# Side-chain replacements in a nanobody against oxidation resistance protein 1

A phenylalanine just past a run of three glycines marked the binding site on the target, oxidation resistance protein 1 from Chromadorea. The binder was a 118-residue nanobody.

Target sequence: MSPVLLIIRDTTGNVFGAVASTAIKPQDHYYGTGATTLLWRFEGEYPKRSAVDYRWTGANQFFTNASKECLTFGAGGGHFGLWLDAELNRGRTQRCETFDNEPLTGGESDFFVQDVEAFGFSM

Starting nanobody: QVKLEESGGGLVQAGGSLRLSCAASGSTRSIAVTGWFRQAPGKEREFVADILSKEDNTYYADSVKGRFTIYRDNYKNTVYLQMNSLKPEDTAVYYCNALDSLDGENYWGQGTQVTVSS

All structures and effects described here were computed, so they are plausible predictions that no measurement has verified. Each trial made one replacement in the baseline, meaning the best design up to that point. Numbering runs sequentially along each chain and follows no antibody scheme.

## Trial 1: V33→I

V33, in the nanobody's CDR1, only grazed target A75. Isoleucine was predicted to boost binding and entered the baseline. It packed against target F62, so its extra carbon probably extended the side chain far enough to make a useful hydrophobic contact with the ring.

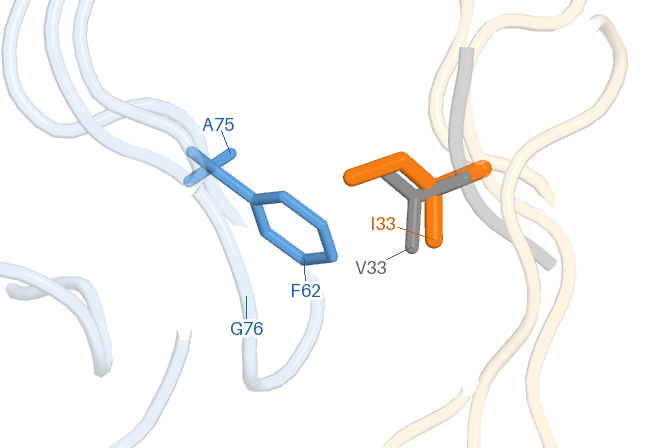
V33→I near target F62, A75 and G76, with the old side chain gray, the new one orange and target residues blue. Each close-up shows one of several predicted models, with close polar atoms joined by dashes; the text goes by what most predictions agree on, which may be fewer bonds.

## Trial 2: L52→F

In CDR2, L52 rested against target Y30 and F62. With phenylalanine, predicted affinity fell. The ring contacted target H29 and Y30 but left F62, and binder K54 lost its salt bridge to target D28. The added bulk may have shifted the loop.

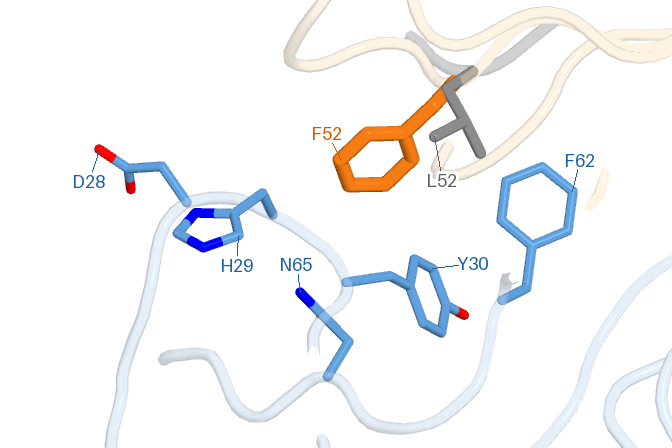
L52→F among target D28, H29, Y30 and F62.

## Trial 3: N106→T

N106, in CDR3, hydrogen-bonded to the backbone of target G78. Threonine was predicted to diminish binding sharply, and the complex could not be modelled with confidence. Although also polar, threonine is shorter and branches earlier, so it probably could not reach where the amide had.

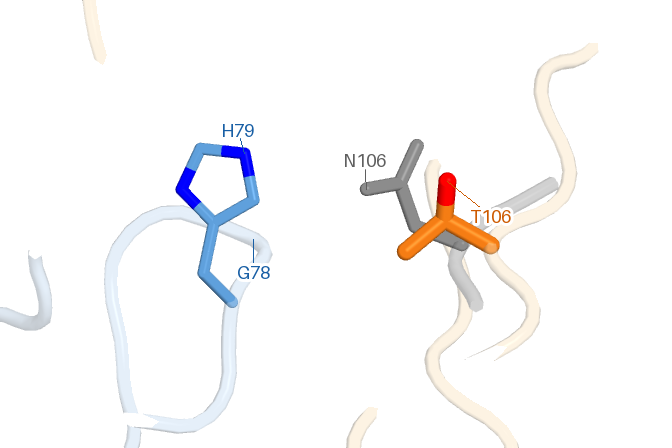
N106→T laid onto the earlier design's pose, beside target G78 and H79.

## Trial 4: L99→F

L99 of CDR3 nestled against target G78, H79 and F80. Predicted affinity fell steeply with phenylalanine, and no reliable binding arrangement emerged. A broad, rigid ring was probably too large for the space that leucine filled.

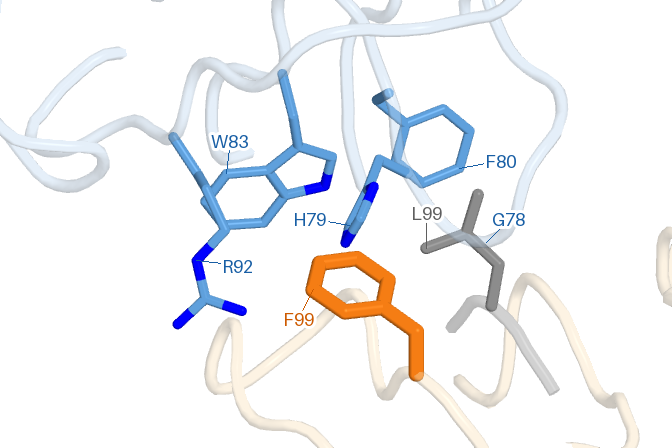
L99→F with target G78, H79, F80, W83 and R92.

## Trial 5: D100→E

D100, also in CDR3, made only glancing contact with target F80. Glutamate left predicted affinity about the same, so aspartate stayed. The longer acid still just brushed F80, while binder S101 gained a hydrogen bond to target E69. Keeping the charge apparently preserved the character of this position.

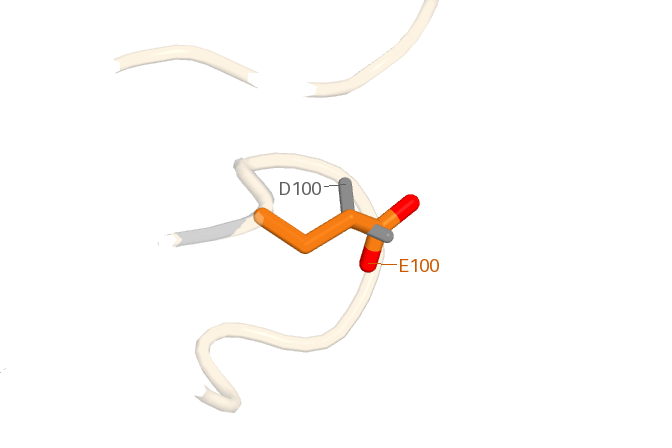
D100→E, with no target residue close enough to be drawn.

## Trial 6: S101→R

S101 linked CDR3 to target W83 through a backbone hydrogen bond. Arginine was predicted to diminish binding. It kept that bond and leaned on target E69 and C70, but binder E105 no longer packed against target R92. Accommodating a large side chain may have disturbed the rest of CDR3.

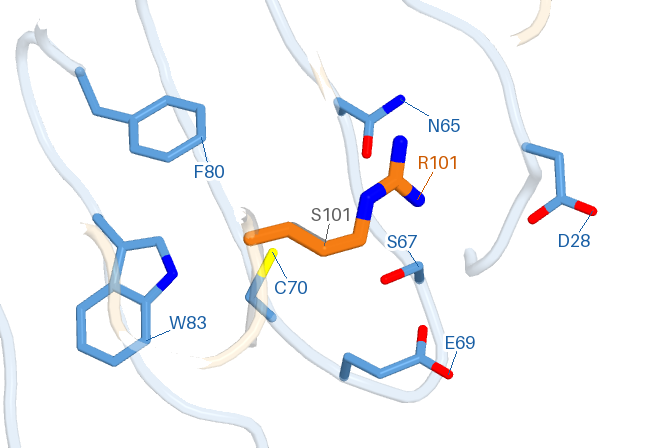
S101→R near target E69, C70, F80 and W83.

## Trial 7: L102→G

L102, in CDR3, lay against target E69. Predicted affinity was essentially unchanged with glycine, and the baseline kept leucine. Only faint contacts with target E69 and W83 were present in the variant, suggesting that the leucine side chain had contributed little.

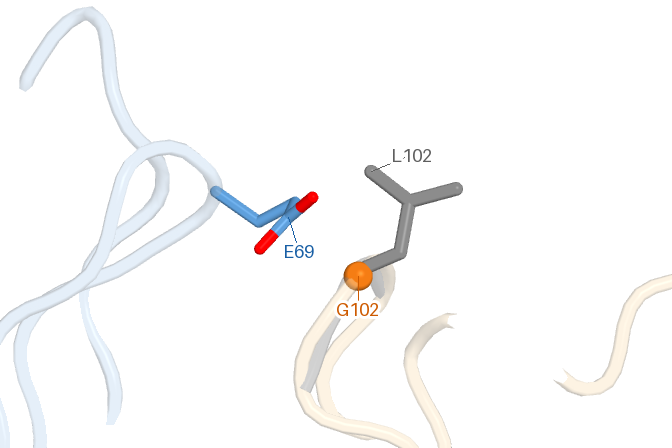
L102→G beside target E69.

## Trial 8: G104→Q

G104 of CDR3 formed a backbone hydrogen bond with target R92. Glutamine brought a large fall in predicted affinity and left the nanobody's placement uncertain. Glycine permits close approaches and unusual backbone angles, and the loop may have needed either here.

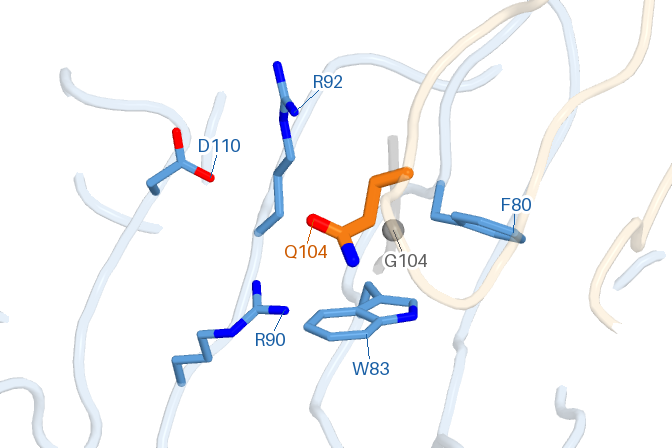
G104→Q with target F80, W83, R90 and R92.

## Trial 9: E55→Y

E55, in CDR2, sat against target H29. Tyrosine was predicted to diminish binding greatly. There was no dependable pose from which to read contacts, but the bulky, neutral ring may have suited this polar spot less well than a flexible acid.

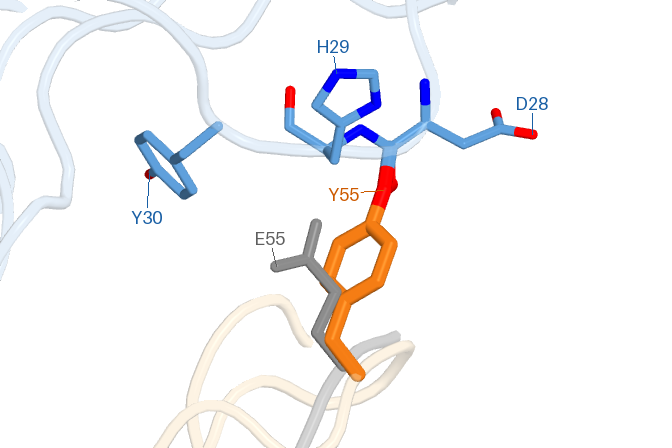
E55→Y near target D28, H29 and Y30.

## Trial 10: I33→F

The baseline's I33 was in contact with target F62. On replacement with phenylalanine, predicted affinity fell, so isoleucine stayed.

The ring reached target Y30, F62 and A75. Binder F37 and F47 also gained contacts with target G78 and G77 respectively, and binder Y59 hydrogen-bonded to target E97. These gains did not explain the result, though crowding could have offset them. Of the three side chains seen here, the intermediate size fared best.

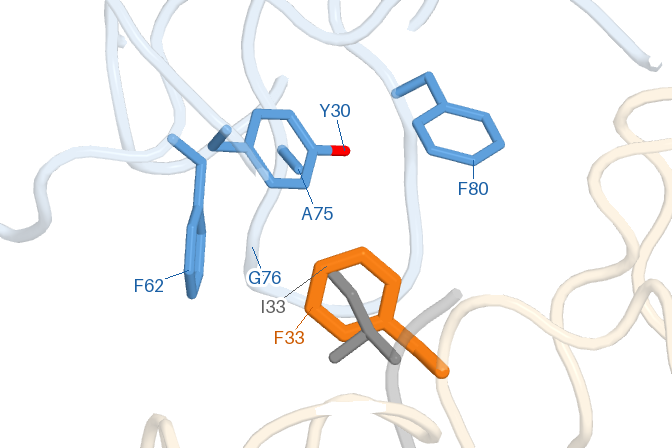
I33→F among target Y30, F62, A75, G76 and F80.

## Trial 11: S101→V

Binder S101, with its backbone hydrogen bond to target W83, was next replaced by valine. Predicted affinity fell sharply, and no trustworthy model of the complex resulted. Since both valine and arginine fared worse than serine, the position seemed to favor a small polar residue, with branching next to the backbone perhaps especially costly.

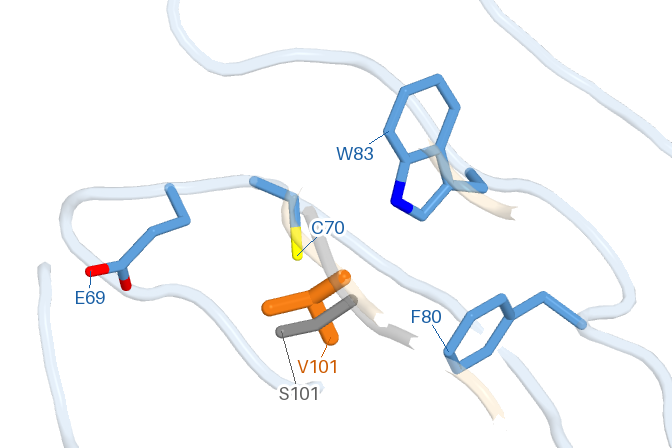
S101→V near target E69, C70, F80 and W83.

## Trial 12: D100→I

Binder D100 still only skimmed target F80. With isoleucine, predicted affinity rose, and the replacement joined I33 in the baseline.

The new residue lightly touched target F80 and W83, while binder S30 and S101 both gained hydrogen bonds to target E69. The S101 bond had also appeared with glutamate, to no benefit, so it was unlikely to be the whole explanation. Trading an acid for a branched hydrophobic residue may have settled CDR3 and neighboring CDR1, or eased repulsion from E69.

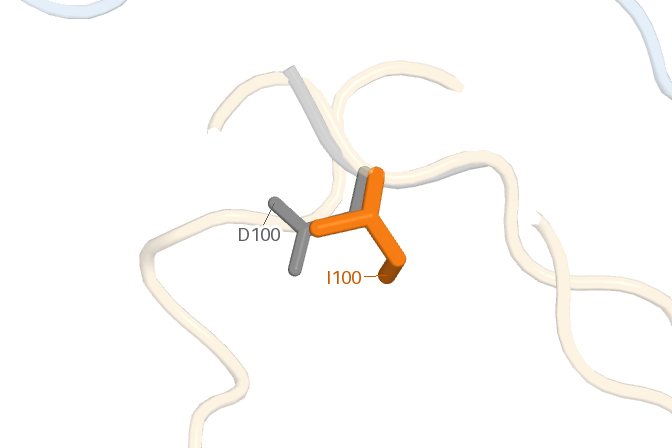
D100→I, with no target residue near enough to appear.

## Trial 13: L102→R

Binder L102 leaned against the acidic target E69. Arginine left predicted binding roughly level and was not carried forward. It formed a salt bridge with E69, but binder S101 went from hydrogen bonding with that glutamate to simply packing against it. One polar interaction may have displaced another, and the glycine result had already suggested a tolerant position.

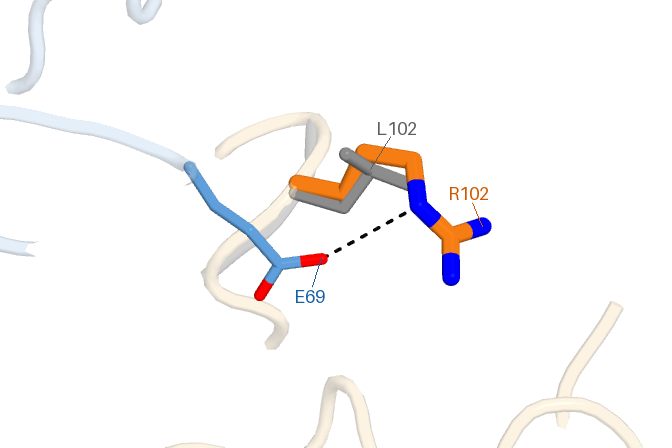
L102→R beside target E69.

## Trial 14: L99→M

Binder L99 fitted against target G78, H79 and F80. Methionine was predicted to diminish binding. It kept those partners and added target A75, but binder A32 lost its packing with target F80, and binder E55 lost a hydrogen bond to the backbone of target Y30. Taken with the phenylalanine result, this suggested that leucine's compact shape helped the other loops seat properly.

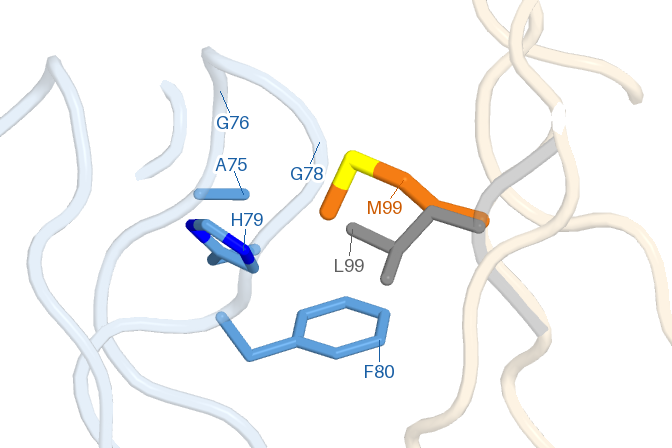
L99→M with target A75, G76, G78, H79 and F80.

## Trial 15: N97→K

N97, at the base of CDR3, was in marginal contact with target G78. Predicted affinity fell a long way with lysine, and the nanobody could not be placed reliably. A long, charged side chain may have found neither room nor a countercharge beside the target's glycine loop.

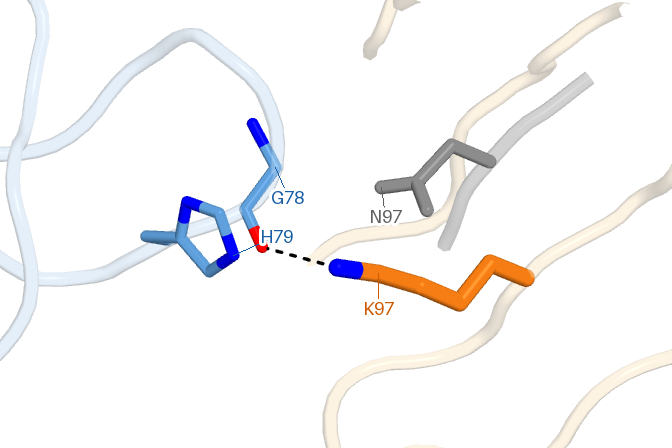
N97→K near target G78 and H79.

## Trial 16: S30→K

S30, in CDR1, hydrogen-bonded to target E69. Lysine was predicted to diminish binding severely, even though it made a salt bridge with the same glutamate. That contact did not account for the loss. Possibly the cost of ordering a long side chain and stripping water from the charges outweighed their attraction.

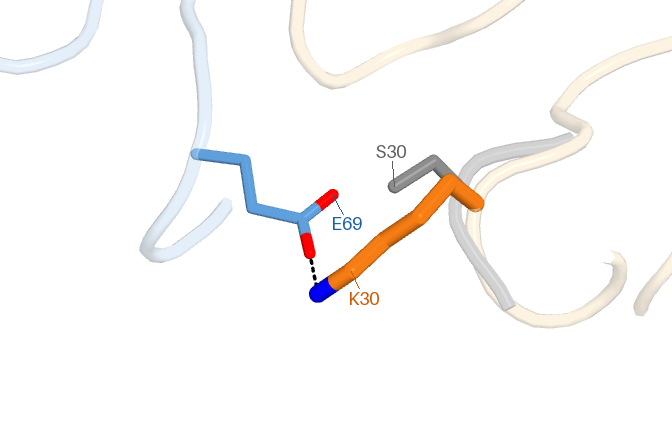
S30→K beside target E69.

## Trial 17: L52→P

Binder L52 contacted both target Y30 and F62. Proline was predicted to boost binding and was carried forward. It stayed against F62 but no longer packed with Y30, so its own contacts offered no clear reason for the gain. Its small, constrained ring may have held CDR2 in a favorable shape and left room that the bulkier phenylalanine had not.

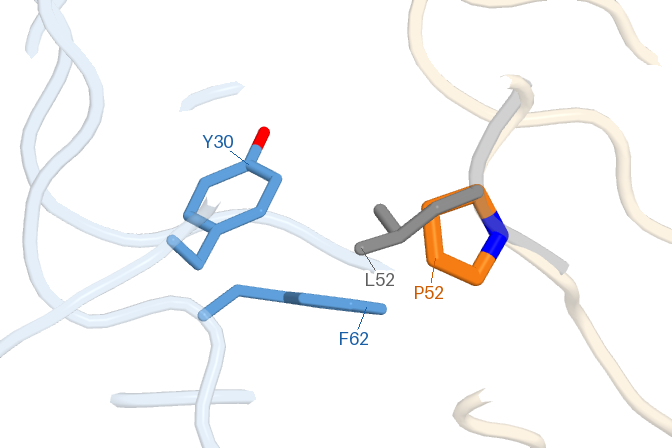
L52→P with target Y30 and F62.

## The final design

The best design combined V33→I, D100→I and L52→P. Its predicted affinity was far above that of the starting nanobody, and its interface was modelled with confidence.

Final sequence: QVKLEESGGGLVQAGGSLRLSCAASGSTRSIAITGWFRQAPGKEREFVADIPSKEDNTYYADSVKGRFTIYRDNYKNTVYLQMNSLKPEDTAVYYCNALISLDGENYWGQGTQVTVSS

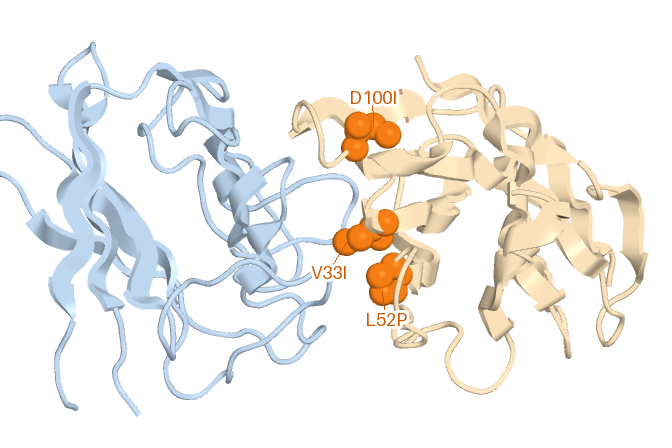
The whole final complex, with the target pale blue, the binder pale orange and the side chains from V33→I, D100→I and L52→P as orange spheres.

## What this target wanted from a binder

The predictions favored compact nonpolar side chains around the target's F62 and F80. Binder I33 and P52 met F62, alongside D50 and Y59, while A32 and L99 met F80. At binder position 100, isoleucine was preferred to either acid despite making little direct contact.

Around this core, the models favored small polar residues and a closely fitting backbone. Binder S30 and S101 hydrogen-bonded to target E69, S101 and G104 made backbone bonds to target W83 and R92 respectively, and N106 reached the backbone of target G78. In CDR2, K54 paired with target D28, and E55 engaged target H29 and the backbone of Y30. Binder position 102 was permissive, accepting glycine or arginine.

The predictions argued against aromatic rings at binder positions 33, 52, 55 and 99, and against long basic side chains at 30, 97 and 101. They also disfavored methionine at 99, valine at 101, glutamine at 104 and threonine at 106. Extra contacts and new salt bridges did not reliably raise predicted affinity, which seemed to depend more on side chains of a size and shape that let all three loops sit against the target together.